Mutating a Minibinder Against a Stress Responsive A/B Barrel Domain

The binder covers a mostly helical patch on a stress responsive A/B barrel domain from Bacteroidia, where valines and a proline lie among charged and polar side chains. It is a 78-residue minibinder, and it meets this surface with four strands and a loop.

Target sequence: MIKHVVLFKFKKELEESARTKKLSELKQALDDLKNHIPELISIETGINANPQESYDLSLISEFKGWDELKAYVVHPEHQKVAVIIRKMLDERACVDYEV

Starting binder sequence: SEEEIENKILNILKKYLGNEGLRFLAEAEDKDIKVYGFKDDKGKDSVVIYDKNKGEIVYVSFLDDNPEAKREILNAIR

Every structure and binding outcome here is predicted by computation, and none has been measured. Each mutant is made from the working design, the best binder so far, and compared with it. Mutations are always in the binder.

1. Q: Ile49, on strand 3, packs against target Gln79, while Val58, on strand 4, has no steady target contact. Which way does predicted affinity move with valine in place of Ile49 and leucine in place of Val58? A: Upward, and both mutations are kept. Val49 touches target Gln79 and Val83, while Leu58 stays off the interface. Binder Ala28 gains target Pro76, binder Asp32 forms a salt bridge with target Lys80, and binder Val47 loses target Gln79. The sheet may settle differently, though neither mutation can be credited alone.

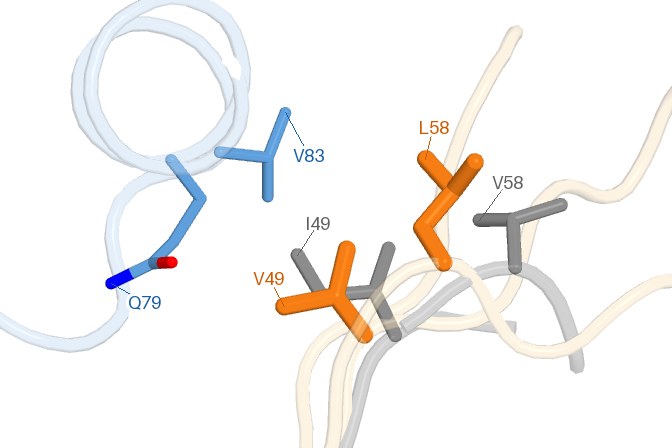
Valine in place of Ile49 and leucine in place of Val58, with old side chains gray, new ones orange, and target Gln79 and Val83 blue. Dashes in these pictures mark polar contacts in a single prediction; the description keeps to bonds found in a majority of the models.

2. Q: Glu29, on strand 1, only grazes target Pro76. How does predicted affinity change with methionine in place of Glu29? A: It falls sharply. The mutant cannot be placed reliably on the target, and so slight an original contact does not explain the loss.

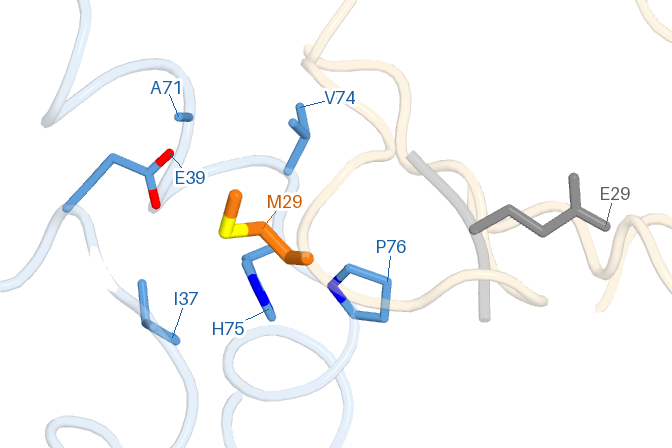
Methionine in place of Glu29, overlaid on the working design's pose near target Val74, His75 and Pro76.

3. Q: Asp45, on strand 3, rests against target Val73. Is the mutant with tryptophan in place of Asp45 predicted to be a poorer binder than the working design? A: Yes, far poorer. No dependable binding arrangement emerges, perhaps because the bulky indole ring does not fit against the target helix.

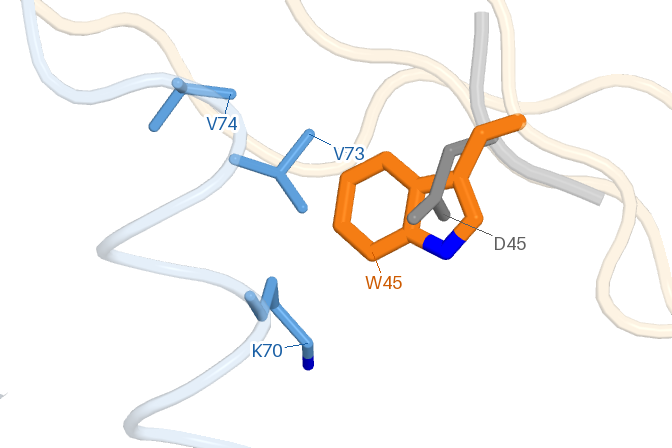
Tryptophan in place of Asp45, overlaid on the working design's pose beside target Lys70, Val73 and Val74.

4. Q: On strand 1, Leu25 lies against target Lys70 and Glu29 brushes target Pro76. Which way does predicted affinity move with arginine in place of Leu25 and threonine in place of Glu29? A: Steeply downward, and the binder's position becomes uncertain. Arginine could repel target Lys70, but losing Glu29 may be enough by itself.

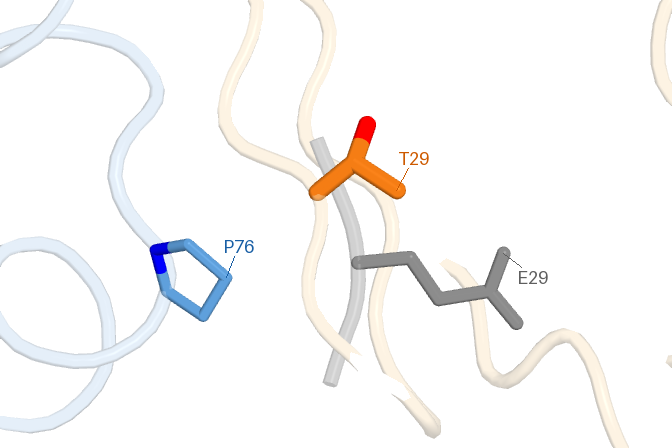
Threonine in place of Glu29, overlaid on the working design's pose beside target Pro76.

5. Q: Loop residue Asp30 touches target Pro76 and pairs with target Lys80, close to the like charge of target Glu77. Val35, on strand 2, contacts target Val74 and Gln79. What happens to predicted affinity with glutamate in place of Asp30 and isoleucine in place of Val35? A: It drops greatly, leaving no trustworthy model of the complex. Each side chain grows by just one carbon, which suggests a tight fit at one or both positions.

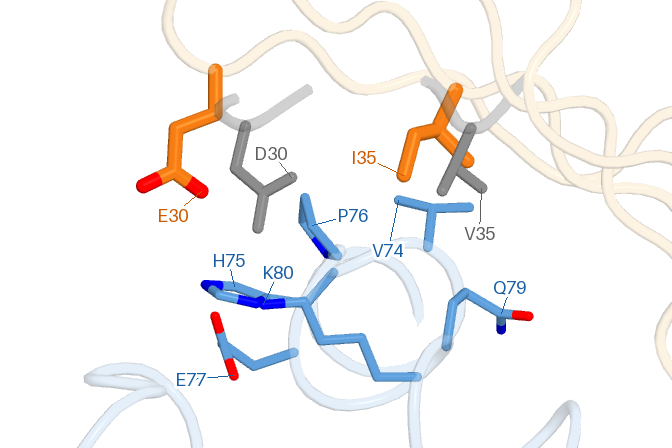
Glutamate in place of Asp30 and isoleucine in place of Val35, with target Val74, Pro76, Glu77, Gln79 and Lys80.

6. Q: Loop residues Asp30 and Asp32 both form salt bridges with target Lys80, and Asp30 also touches target Pro76. Is a poorer binder predicted with tryptophan in place of Asp30 and tyrosine in place of Asp32? A: Yes, a much poorer one, with no convincing placement on the target. Exchanging both acidic partners of target Lys80 for large rings probably removes attraction and may crowd the loop.

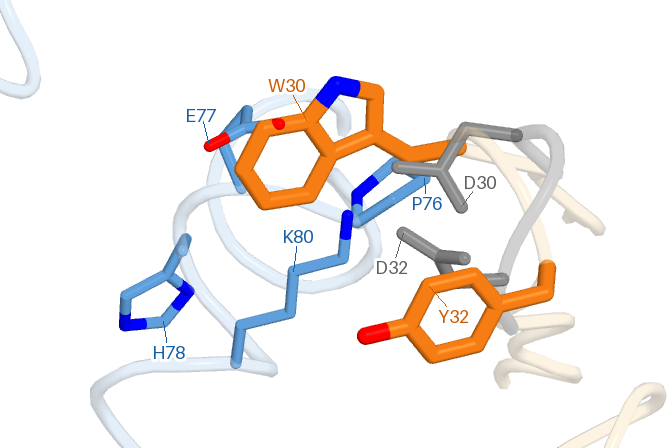
Tryptophan in place of Asp30 and tyrosine in place of Asp32, overlaid on the working design's pose near target Pro76, Glu77 and Lys80.

7. Q: On strand 1, Glu27 makes no lasting target contact, and Ala28 touches target Val74 and Pro76. In which direction does predicted affinity move with serine in place of Glu27 and arginine in place of Ala28? A: Upward, and both join the working design. Arg28 keeps alanine's contacts and adds packing against target His75, a salt bridge with target Glu39 and a hydrogen bond to the backbone of target Ala71. Ser27 stays clear of the target, and binder Ala26 loses target Val74. Arginine's reach is a plausible reason, although the mutations are not separated here.

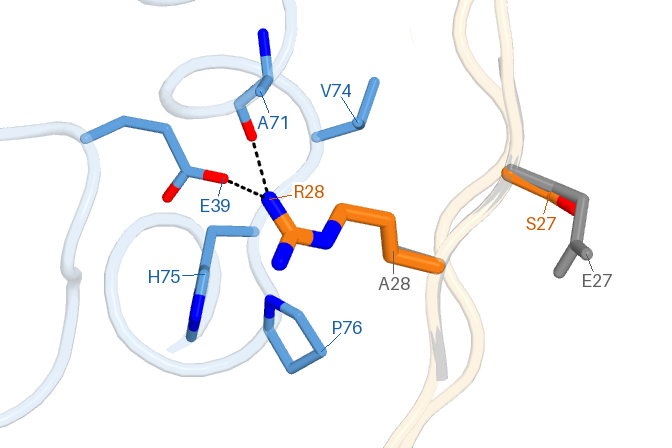
Serine in place of Glu27 and arginine in place of Ala28, with target Glu39, Ala71, Val74, His75 and Pro76.

8. Q: Arg28 bonds to target Glu39 and Ala71, while Tyr59, on strand 4, leans on target Val83 and Arg86. How does predicted affinity respond to histidine in place of both Arg28 and Tyr59? A: It falls a long way. His28 still packs along target Val74, His75 and Pro76 but loses both polar links, probably for lack of length and charge. His59 touches and hydrogen-bonds to target Arg86 but leaves target Val83. Either mutation could contribute.

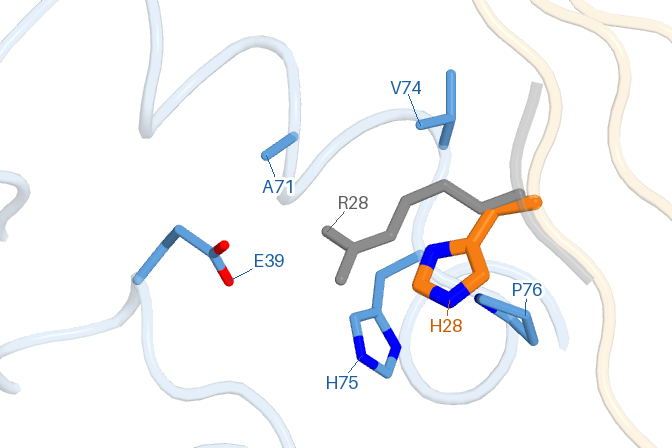
Histidine in place of Arg28, with target Glu39, Ala71, Val74, His75 and Pro76.

9. Q: Glu29 skims target Pro76, and Tyr59 contacts target Val83 and Arg86. Is the mutant with tyrosine in place of Glu29 and arginine in place of Tyr59 expected to bind more poorly? A: Yes, far more poorly, and its docking is unresolved. Arg59 may repel target Arg86, but Glu29 is also lost, as in mutants 2 and 4.

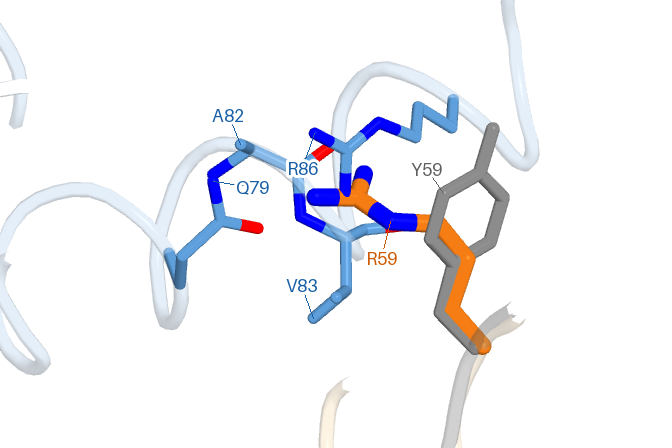
Arginine in place of Tyr59, overlaid on the working design's pose near target Val83 and Arg86.

10. Q: Ile33, on strand 2, packs against target Pro76 and Lys80. Which way does predicted affinity move with glutamate in place of Ile33? A: Sharply downward. Glu33 touches target Lys80 without forming a salt bridge and loses target Pro76, which binder Val35 now meets. Binder Val49 loses target Val83. The position probably needs a hydrophobic side chain, since shielding an unpaired charge from water is costly.

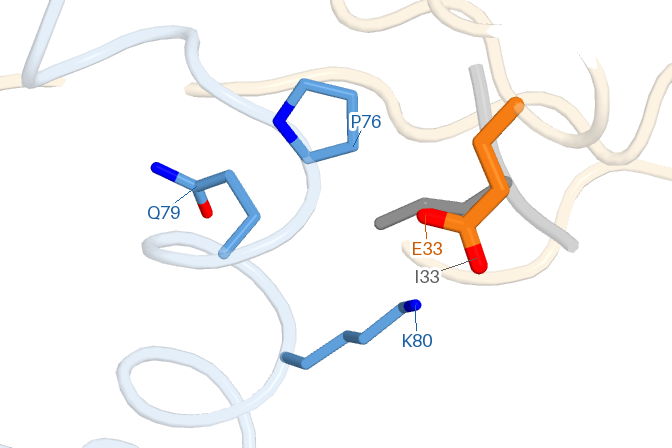
Glutamate in place of Ile33, with target Pro76, Gln79 and Lys80.

11. Q: Arg28 lies along target Val74, His75 and Pro76 and bonds to target Glu39 and Ala71. What change in predicted affinity comes with lysine in place of Arg28? A: It falls. Lys28 retains the packing but makes neither the salt bridge nor the backbone hydrogen bond. Positive charge alone seems insufficient, whereas arginine's broad guanidinium group can engage both partners.

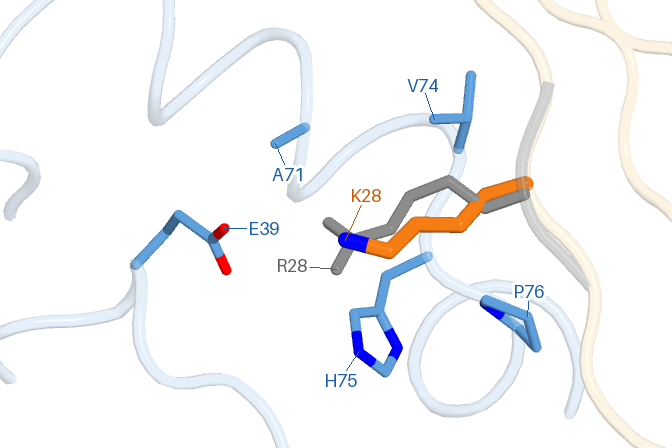
Lysine in place of Arg28, with target Glu39, Ala71, Val74, His75 and Pro76.

12. Q: Binder Lys39, on strand 2, has no consistent contact with the target. Is a poorer binder predicted with glutamate in place of Lys39? A: No, a better one, which becomes the working design. The new binder Glu39 forms a salt bridge with target Lys70. Reversing the charge likely turns a mild repulsion into an attraction.

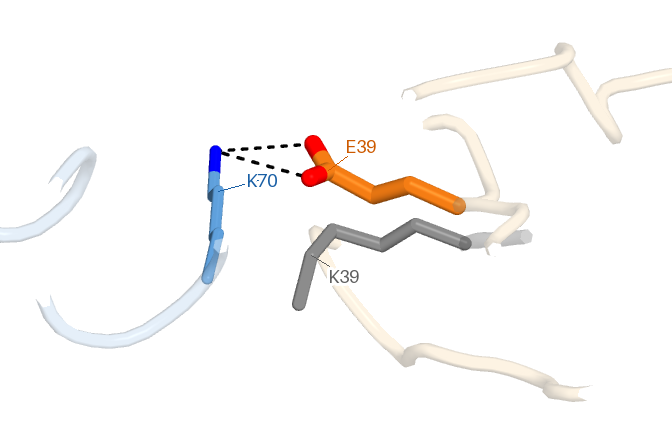
Glutamate in place of binder Lys39, with target Lys70.

13. Q: Val35 touches target Val74 and Gln79, and Val49 touches target Gln79 and Val83. Where does predicted affinity go with methionine in place of Val35 and threonine in place of Val49? A: Far downward, with no reliable bound structure. Methionine may be too long for this closely packed area, or threonine too polar, and the two effects cannot be told apart.

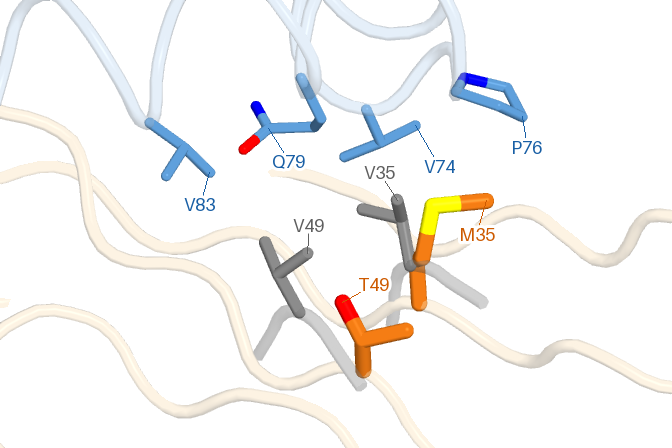
Methionine in place of Val35 and threonine in place of Val49, with target Val74, Pro76, Gln79 and Val83.

14. Q: Asp45 now makes only glancing contact with target Val73. How does predicted affinity change with leucine in place of Asp45? A: It rises, and the mutation is carried forward. Leu45 packs against target Lys70 and Val73. Given the result with tryptophan, this spot appears to suit a hydrophobic side chain of moderate size.

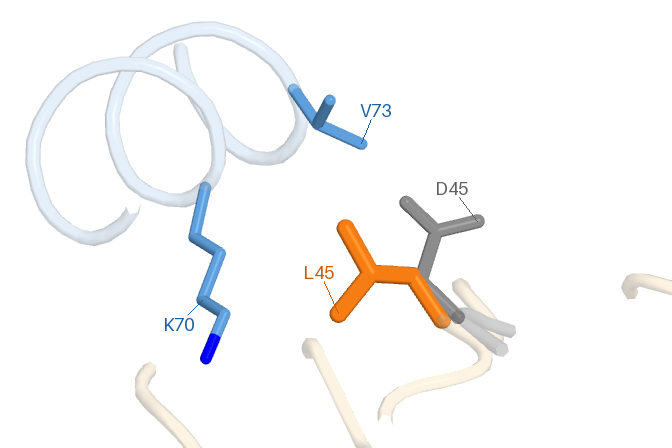
Leucine in place of Asp45, with target Lys70 and Val73.

15. Q: Binder Glu39 pairs with target Lys70, and Tyr59 now rests only on target Arg86. Is the mutant with glutamine in place of Glu39 and leucine in place of Tyr59 predicted to be a poorer binder? A: Yes, a poorer one. Gln39 scarcely reaches target Lys70. Leu59 contacts target Val83 and Arg86, binder Val49 regains target Val83, and binder Asp64 forms a salt bridge with target Arg86. These gains apparently do not offset losing the charge at position 39, the tyrosine, or both.

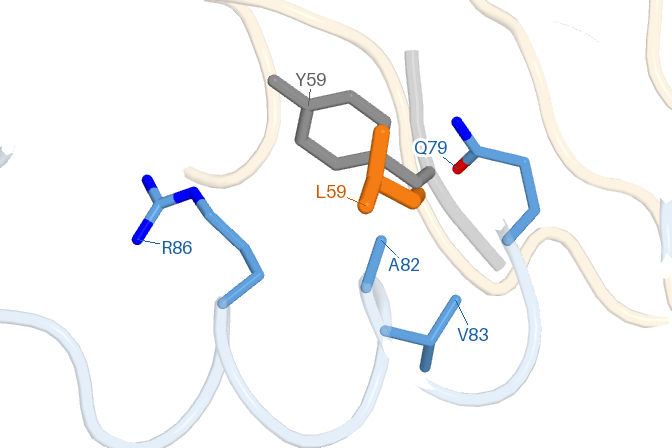
Leucine in place of Tyr59, with target Gln79, Ala82, Val83 and Arg86.

16. Q: Asp30 touches target Pro76 and bridges to target Lys80 near target Glu77, while Tyr59 lies against target Arg86. Which way does predicted affinity move with serine in place of Asp30 and phenylalanine in place of Tyr59? A: Downward. Both new residues keep the packing, and binder Val35 gains target Pro76. Ser30 avoids the like charge but gives up the salt bridge. That trade may be unfavorable, though the missing tyrosine hydroxyl could also matter.

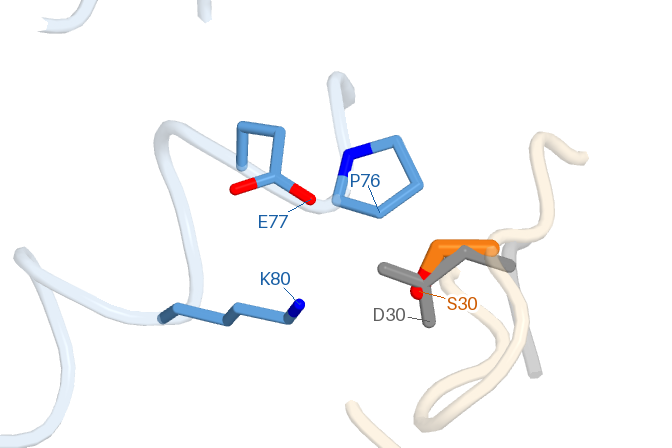
Serine in place of Asp30, with target Pro76, Glu77 and Lys80.

The best design overall is mutant 14, which carries Ser27, Arg28, Glu39, Leu45, Val49 and Leu58. It is predicted to bind far better than the starting design, and its interface is modelled with confidence.

Final binder sequence: SEEEIENKILNILKKYLGNEGLRFLASREDKDIKVYGFEDDKGKLSVVVYDKNKGEILYVSFLDDNPEAKREILNAIR

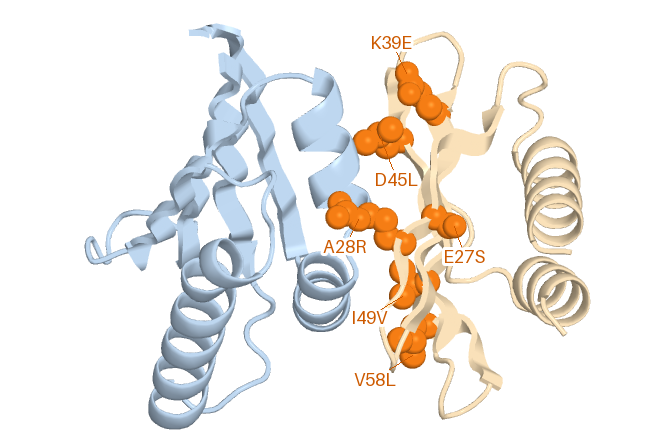
The final complex, with the target pale blue, the binder pale orange and the side chains that differ from the start as orange spheres.

The predictions favor a binder sheet that lays compact hydrophobic side chains on the target's helices. Leu25 and Leu45 meet target Lys70, with Leu45 also covering target Val73. Ile33 sits on target Pro76 and Lys80, Val35 on target Val74 and Gln79, and Val49 on target Gln79. Tyr59 covers target Arg86, although its replacements are only ever tested alongside other mutations.

Around this packing, the predictions favor matched charges: arginine at binder position 28 for target Glu39 and the Ala71 backbone, glutamate at binder position 39 for target Lys70, and aspartates at 30 and 32 for target Lys80. They disfavor lysine at 28, an acid at 33 and a ring as large as tryptophan's at 45. Paired mutations also suggest caution about enlarging Val35 or the loop aspartates, and about placing positive charge at 25 or 59. Finally, they favor keeping binder Glu29, even though its contacts do not show why.